The target was transcription antitermination protein NusB from Chlamydiota.

Target sequence: MSFPRKFREVVFQLLYSADFSQCPLEDIMAMIMEKVAVTKKVVREAYAMQQLITAREEEINALIKEHAQNYQVHRIPKVEYNVLRLGIYELLYCPDLPFKITISEAIRLSRKFATKESANFINAVLDSVYRSIKPC

Starting minibinder: MSEAQQKKEELVKQIKEEFGVSEEQLKELEEGLDEIIEKYKDNPQVAIVGAVLYYLKFLFKNN

Backbone model:
């Protein structure tokens, strides 16, 4: 089961926006469809995944804290933080996704919304997380 | 200051601190955020989501 690139972008955008405001999906559906140019089905599925990621917040934040060189999770810029949340969720809970796809797509998102330095940081953290959950 | 205006200022501060944007790019961002806040003034939480989505598209255009 593969995730289209547009889907990951919507999930990332929902994760990012939730840090600023939390709205019922029904209040923002039309705006998201218009501004992101995606179907209602894509928005519903991305919102559901955003909710699943949020439900795992403690576990995901613990992994970020353990594997990031910065031990202060709240000081990670919001773009990098939410790309990491999506990537870590994929590593933990999407076993049919090859980890190299998860990492390459996280790098693509970070280059799209942040910087080259951000992509290097994200690559290092996700690789470290993957190695920690991989059987020896 | 309204909640939506406070979030706009947070976004503007972020782009100044994290990205090298020109004064022209900054003005474009602020004008776009102001339009969204006015359009959704009756629902500030929706206005904030709209502002964040515009900001993210703005980052995409400049990367």
């Amino acid at each position: 089961m593969s995730f289209p690139r547009k889907f990951r972008e919507v999930v990332f955008q929902l994760l990012y926006s939730a840090d600023f405001s939390q709205c019922p999906l029904e209040d923002i559906m039309a705006m998201i469809m218009e501004k992101v140019a995606v179907t209602k089905k894509v928005v519903r599925e991305a919102y559901a995944m955003q909710q699943l990621i949020t439900a795992r917040e403690e576990e995901i934040n613990a992994l970020i804290k353990e594997h990031a060189q910065n031990y202060q999770v709240h000081r990670i810029p919001k773009v990098e933080y939410n790309v990491l949340r999506l990537g870590i969720y994929e590593l933990l809970y999407c076993p049919d996704l090859p980890f190299k796809i998860t990492i390459s797509e996280a790098i693509r998102l970070s280059r799209k919304f942040a910087t080259k330095e951000s992509a290097n940081f994200i690559n290092a953290v996700l690789d470290s997380v993957y190695r920690s959950i991989k059987p020896c | 200051m309204s909640e939506a205006q406070q979030k706009k200022e947070e976004l503007v501060k972020q782009i100044k601190e994290e990205f090298g944007v020109s004064e022209e790019q900054l003005k474009e961002l602020e004008e776009g955020l102001d339009e969204i806040i006015e359009k959704y003034k009756d629902n500030p939480q929706v206005a904030i989501v709209g502002a964040v989505l515009y900001y993210l598209k703005f980052l995409f255009k400049n990367n």

All structures and binding outcomes here were computed, and none is an experimental finding.

## Variant 1

The binder was altered by Glu10 to Thr and Leu59 to Ile, and its predicted grip on the target tightened. In binder helix 3, Leu59 had only grazed target Lys112 and Phe113, whereas Ile59 rested against the Phe113 ring, perhaps because its branching fitted there better. Binder Leu53 also gained contact with target Lys35. Position 10, in helix 1, stayed at the fringe of target Phe20, and its share of the gain was not isolated. This variant became the parent.

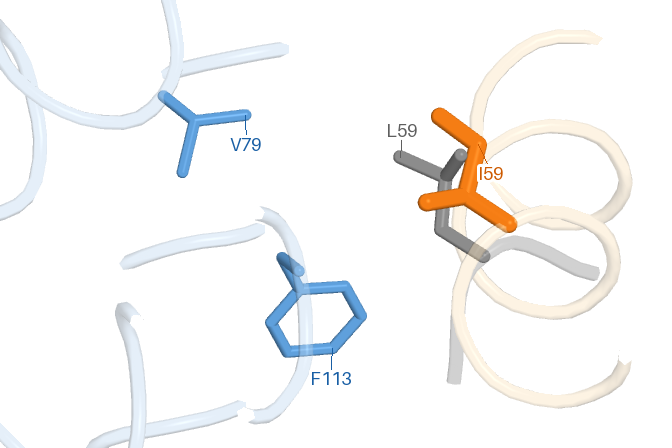
Binder Leu59 to Ile, with the old side chain in gray, the new one in orange, and target Val79 and Phe113 in blue. Each close-up shows one of several predicted models, with close polar atoms joined by dashes; some don't hold up in repeat predictions, and the text doesn't count them.

## Variant 2

The binder bearing Val49 to Ala and Leu56 to His was predicted to underperform the parent by a wide margin. No reliable bound structure emerged. In the parent's helix 3, Val49 had lain against target Ile28 and Met31, and Leu56 among target Phe12, Gln13, Tyr16 and Phe113. Shrinking one nonpolar side chain and placing polar histidine in a largely aromatic patch could each have hurt. Neither edit was kept.

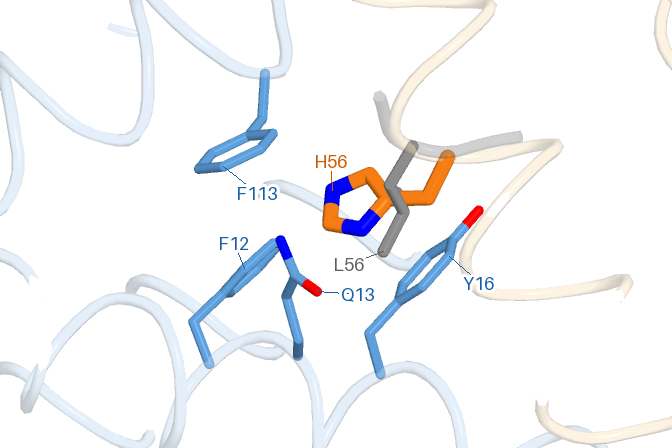
Binder Leu56 to His, with target Phe12, Gln13, Tyr16 and Phe113.

## Variant 3

Gln45 to Lys and Phe60 to Leu, both in helix 3, made the binder more potent in the prediction. Lys45 kept a backbone hydrogen bond to target Ser21, although glutamine's side-chain bond to it was lost. Leu60 reached target Phe113 as well as Lys112, suggesting that a smaller side chain settled in more easily. Nearby packing shifted too: binder Leu53 exchanged target Gln13 for Ile32, and binder Ile36 met target Lys35. Both edits passed into the new parent.

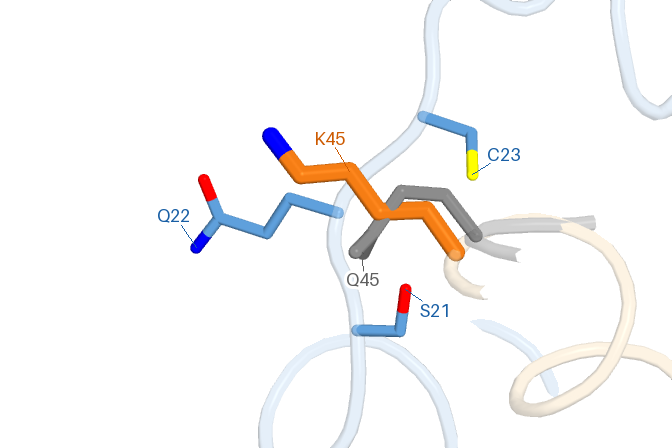
Binder Gln45 to Lys, with target Ser21, Gln22 and Cys23.

## Variant 4

Owing to Leu11 to Met and Phe19 to Met, the modelled complex weakened. Met11, in helix 1, still touched target Phe20, but Met19, in the following loop, lost the hold that phenylalanine had on target Ala114. The hydrogen bond from binder Gln14 to target Tyr16 also disappeared. The flexible methionines may have supported this edge of the interface less firmly. The parent was retained.

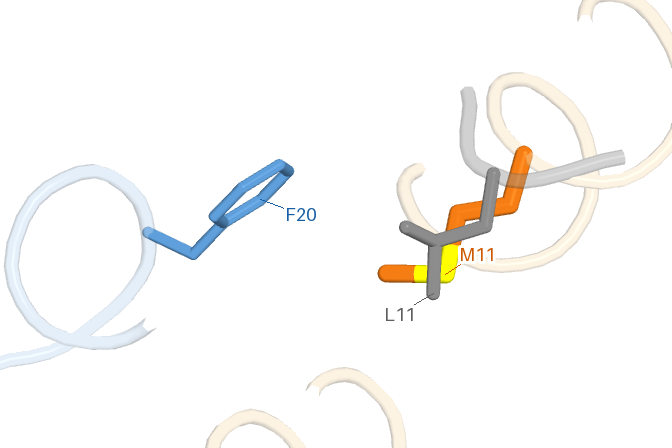
Binder Leu11 to Met, with target Phe20.

## Variant 5

With Tyr40 to Gly and Lys45 to Leu, the predicted interaction suffered greatly. The binder could not be placed with confidence, so only the old contacts offered clues. Tyr40, in helix 2, had leaned on target Met31, and Lys45 had made a backbone hydrogen bond to target Ser21. Glycine removed a packing side chain and may have destabilized its helix, while leucine may have suited the polar target loop poorly. Both edits were dropped.

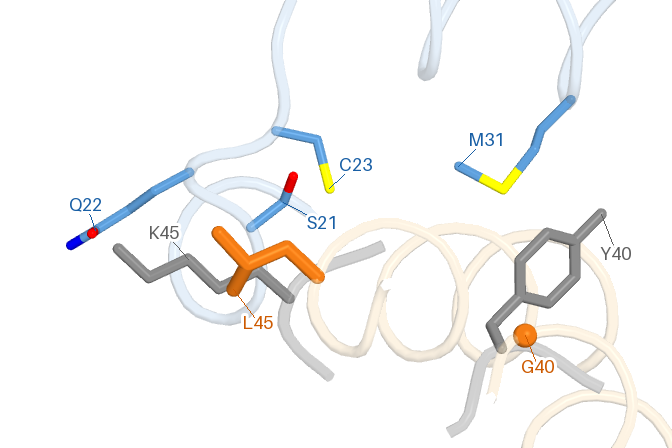
Binder Lys45 to Leu and Tyr40 to Gly, with target Ser21, Gln22, Cys23 and Met31.

## Variant 6

The binder was altered by Ile59 to Tyr and Leu60 to Phe, and its computed grip loosened sharply. Tyr59 still met target Phe113, but Phe60 kept only target Lys112. Several packing changes from variant 3 were reversed, and binder Lys7 left target Phe20. Adjacent aromatic rings were possibly too bulky for this end of helix 3. The parent stood.

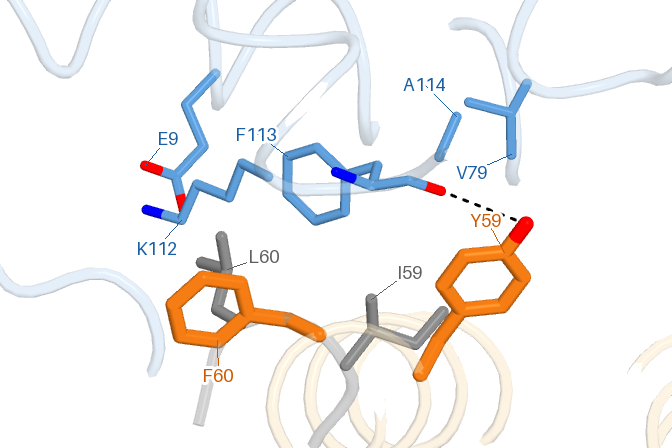
Binder Leu60 to Phe and Ile59 to Tyr, with target Glu9, Val79, Lys112, Phe113 and Ala114.

## Variant 7

Gln14 to Asn and Val52 to Phe were predicted to leave the binder far less potent than the parent. No dependable complex was obtained. Val52 had sat in the middle of helix 3 against target Tyr16, Ser17 and Phe20, where a phenyl ring probably lacked room. Asparagine, being shorter than glutamine, might also have fallen short of the hydrogen bond to target Tyr16. Neither edit went forward.

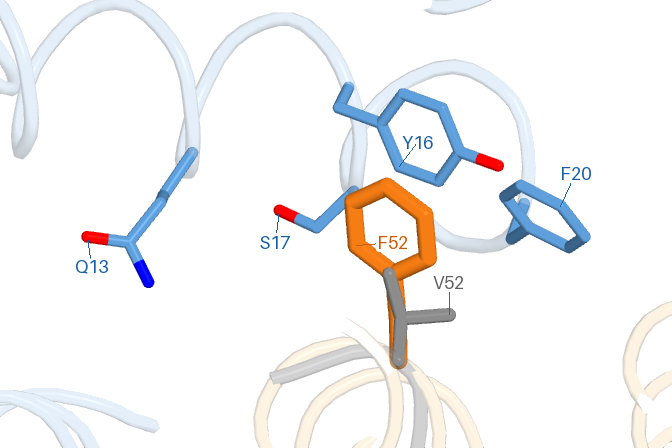
Binder Val52 to Phe, laid onto the parent's pose, with target Gln13, Tyr16, Ser17 and Phe20.

## Variant 8

The binder bearing Phe19 to Thr and Leu56 to Tyr fell far below the parent in predicted binding. Its position on the target was uncertain. Phe19 had covered target Ala114, and Leu56 had fitted among target Gln13, Tyr16 and Phe113. Threonine offered less nonpolar surface, and tyrosine's ring and hydroxyl may have been hard to bury at position 56. The variant was set aside.

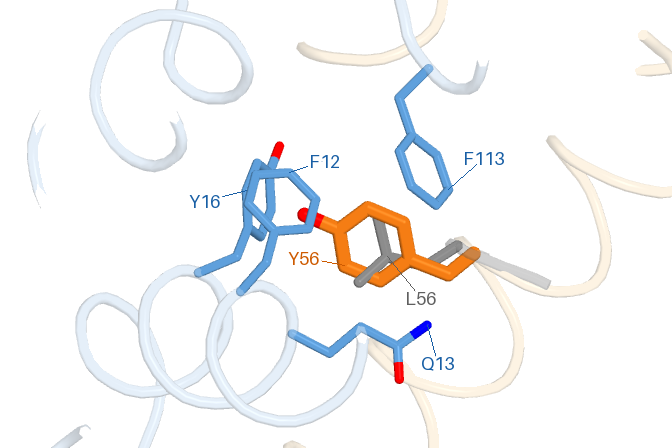
Binder Leu56 to Tyr, with target Phe12, Gln13, Tyr16 and Phe113.

## Variant 9

Owing to Ile48 to Thr and Tyr54 to Glu in helix 3, the modelled complex weakened greatly. Thr48 still touched target Phe20 and Ser21, and Glu54 formed a salt bridge with target Lys35, which tyrosine had only brushed. However, binder Gln14 lost its hydrogen bond to target Tyr16. Smaller, more polar threonine probably covered the Phe20 ring less well, and the new charge pair did not rescue the variant. The parent was unchanged.

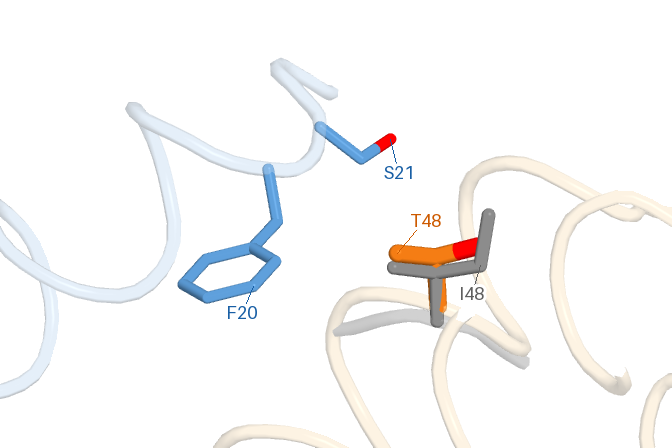
Binder Ile48 to Thr, with target Phe20 and Ser21.

## Variant 10

With Phe19 to Ile and Leu56 to Phe, the computed interaction suffered heavily. Ile19 left target Ala114 and only skimmed target Phe113. Phe56 kept leucine's partners and added target Phe12 and Val79, but binder Asn63 lost its hydrogen bond to the backbone of target Arg111, and binder Val49 left target Ser21. The larger ring may have displaced helix 3 even as it touched more residues, though the loop edit could also have been responsible. Both edits were discarded.

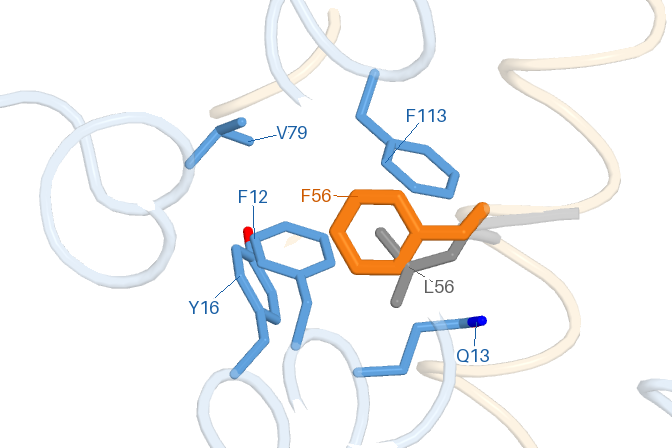
Binder Leu56 to Phe, with target Phe12, Gln13, Tyr16, Val79 and Phe113.

## Variant 11

The binder was altered by Gln14 to Asp and Val49 to Ala, and its predicted grip loosened. The shorter, charged Asp14 made no lasting contact, giving up the hydrogen bond to target Tyr16. Ala49 traded packing against target Ser21, Ile28 and Met31 for a backbone hydrogen bond to target Ser17. Binder Glu35 paired with target Lys35 but also approached the like charge of target Glu34, and binder Leu11 left target Phe20. The losses apparently outweighed the new polar contacts, and the parent remained.

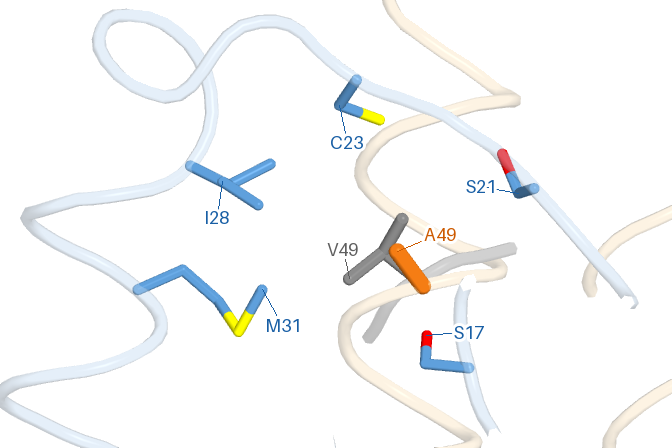
Binder Val49 to Ala, with target Ser17, Ser21, Cys23, Ile28 and Met31.

## Variant 12

The binder bearing Val46 to Lys and Leu60 to Ala was predicted to outperform the parent. Near the start of helix 3, Val46 had touched target Ile28. Lys46 instead lay along target Met31 and Asp27 and formed a salt bridge with the latter, a plausible match for a long hydrocarbon stem with a positive tip. Ala60 still reached target Lys112 and Phe113, so bulk seemed unnecessary there. Binder Val49 shifted its contacts toward target Gln22 and Cys23, while binder Lys45 lost its bond to target Ser21. This variant became the parent.

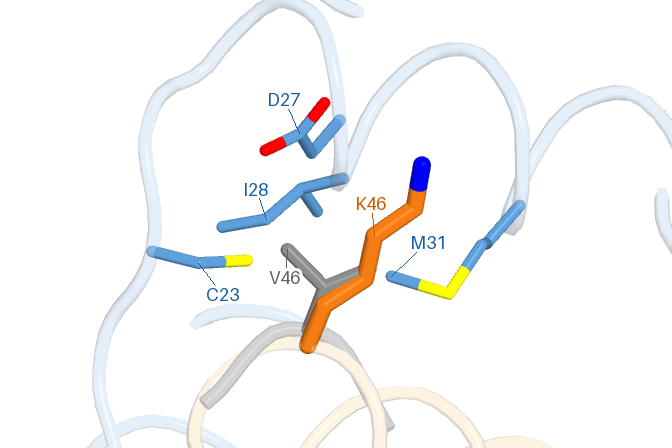
Binder Val46 to Lys, with target Cys23, Asp27, Ile28 and Met31.

## Variant 13

Val21 to Pro and Val49 to Ala left the binder's expected potency about equal to the parent's. Binder position 21, in a loop, had no stable target contact before or after. Ala49 kept target Cys23 and gained Ile28, while losing Ser21, Gln22 and Met31. This tolerance suggested that the other edits in variants 2 and 11 had done more harm than Ala49, although the parents differed. The parent was kept.

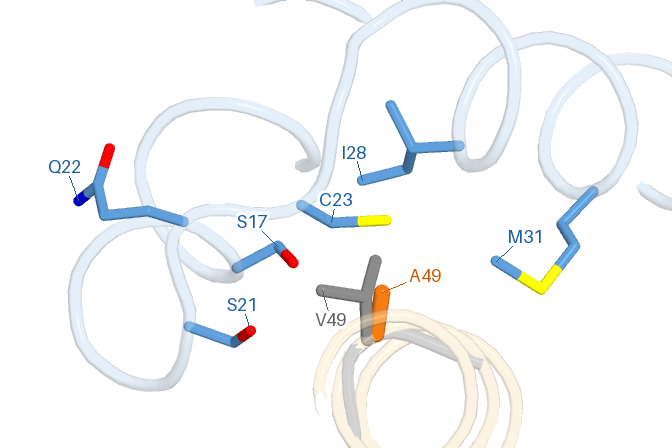
Binder Val49 to Ala, with target Ser17, Ser21, Gln22, Cys23, Ile28 and Met31.

## Variant 14

After Tyr40 to Leu and Val49 to Leu, the modelled complex stayed about as strong as before. Leu40 settled against target Met31, which tyrosine had scarcely reached in this parent. Leu49 contacted target Cys23, Ile28 and Met31 but left Ser21 and Gln22, and binder Lys45 regained its backbone bond to target Ser21. One nonpolar arrangement seemed to serve as well as the other, and the edits were not adopted.

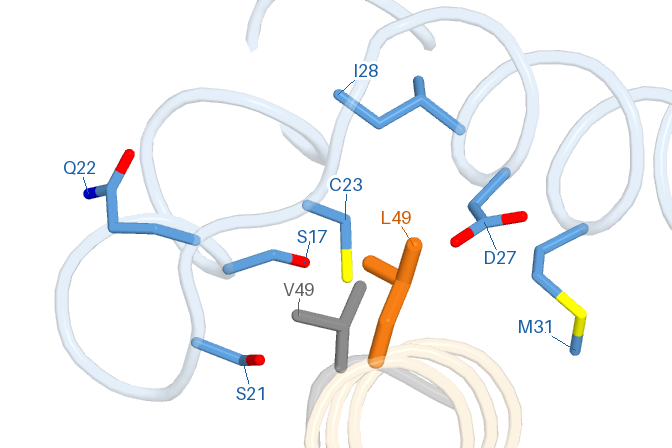
Binder Val49 to Leu, with target Ser21, Gln22, Cys23, Ile28 and Met31.

## Variant 15

With Val52 to Ile and Leu53 to Phe, the predicted interaction suffered severely. Ile52 kept valine's partners, and Phe53 added target Ser17 and Ile28 to Gln13, Met31 and Ile32. Binder Lys39 gained a salt bridge with target Glu34, while binder Leu11 and Val49 lost target Phe20 and Gln22, respectively. These contacts did not readily explain so large a drop, though crowding at the centre of the interface was possible. Neither edit was retained.

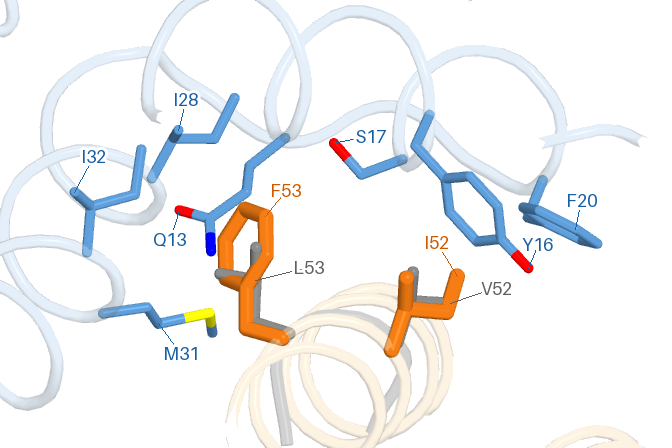
Binder Leu53 to Phe and Val52 to Ile, with target Gln13, Tyr16, Ser17, Phe20, Ile28, Met31 and Ile32.

## Variant 16

The binder was altered by Leu56 to His and Lys57 to Pro, and its computed grip loosened drastically. No trustworthy binding arrangement was found. Leu56 had occupied the patch formed by target Phe12, Gln13, Tyr16 and Phe113, and Lys57 had rested on target Lys35. Histidine again seemed a poor substitute for leucine, and proline, which lacks a backbone hydrogen-bond donor, probably disrupted helix 3. The parent stood.

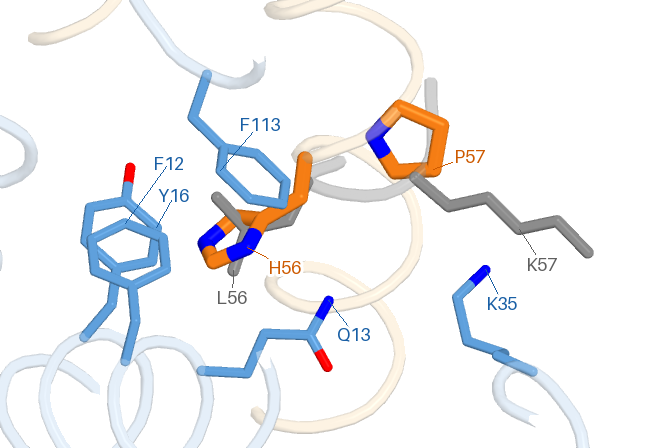
Binder Leu56 to His and Lys57 to Pro, with target Phe12, Gln13, Tyr16, Lys35 and Phe113.

## Variant 17

The binder bearing Ile48 to Lys and Ile59 to Lys greatly underperformed the parent in the prediction. Lys48 left target Phe20 and Ser21 for a salt bridge with target Asp19, and Lys59 made only glancing contact with target Lys112 and Phe113. Binder Leu11, Gln14 and Phe19 lost their usual partners as well. Charged side chains probably could not replace isoleucine against the target's aromatic rings. Both edits were dropped.

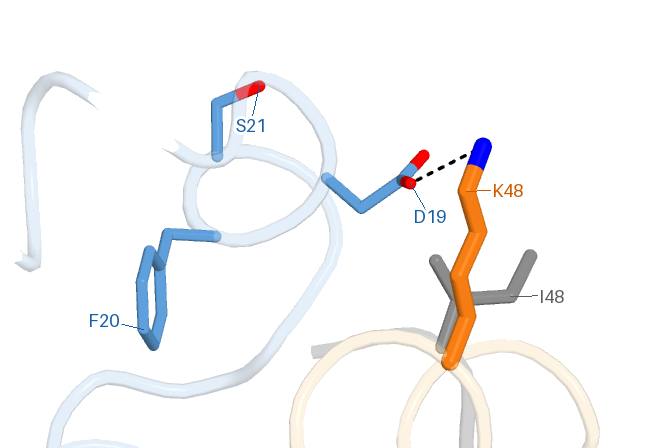
Binder Ile48 to Lys, with target Asp19, Phe20 and Ser21.

## What the predictions favored

The best design was variant 12, which was predicted to bind far better than the start. It carried Glu10 to Thr, Gln45 to Lys, Val46 to Lys, Leu59 to Ile and Phe60 to Ala.

Final minibinder: MSEAQQKKETLVKQIKEEFGVSEEQLKELEEGLDEIIEKYKDNPKKAIVGAVLYYLKFIAKNN

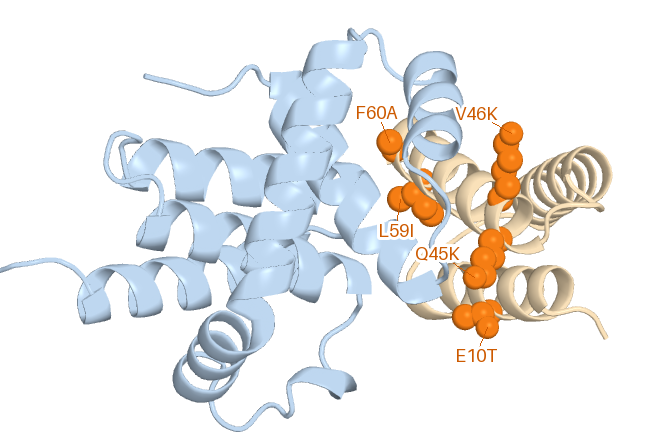
The final complex, with the target in pale blue, the binder in pale orange and side chains changed from the start as orange spheres.

Because edits came in pairs, preferences at single positions remained inferences. The predictions favored a helix 3 face of modestly sized aliphatic side chains: Ile48 and Val52 against target Phe20, Leu53 against target Met31 and Ile32, Leu56 among target Phe12, Tyr16 and Phe113, and Ile59 on target Phe113. Around this core, they favored binder Lys46 beside target Asp27, and Ala or Leu over Phe at position 60. The best design also preserved binder Leu11 on target Phe20, binder Gln14 bonded to target Tyr16, binder Phe19 on target Ala114, and binder Asn63 bonded to the target backbone around Lys112. In that design, position 49 accepted Ala, Val or Leu.

The predictions disfavored aromatic bulk at binder positions 52, 53, 56 and 59, polar or charged residues at 48, 56 and 59, and glycine or proline within the contacting helices. New salt bridges did not make up for lost nonpolar packing.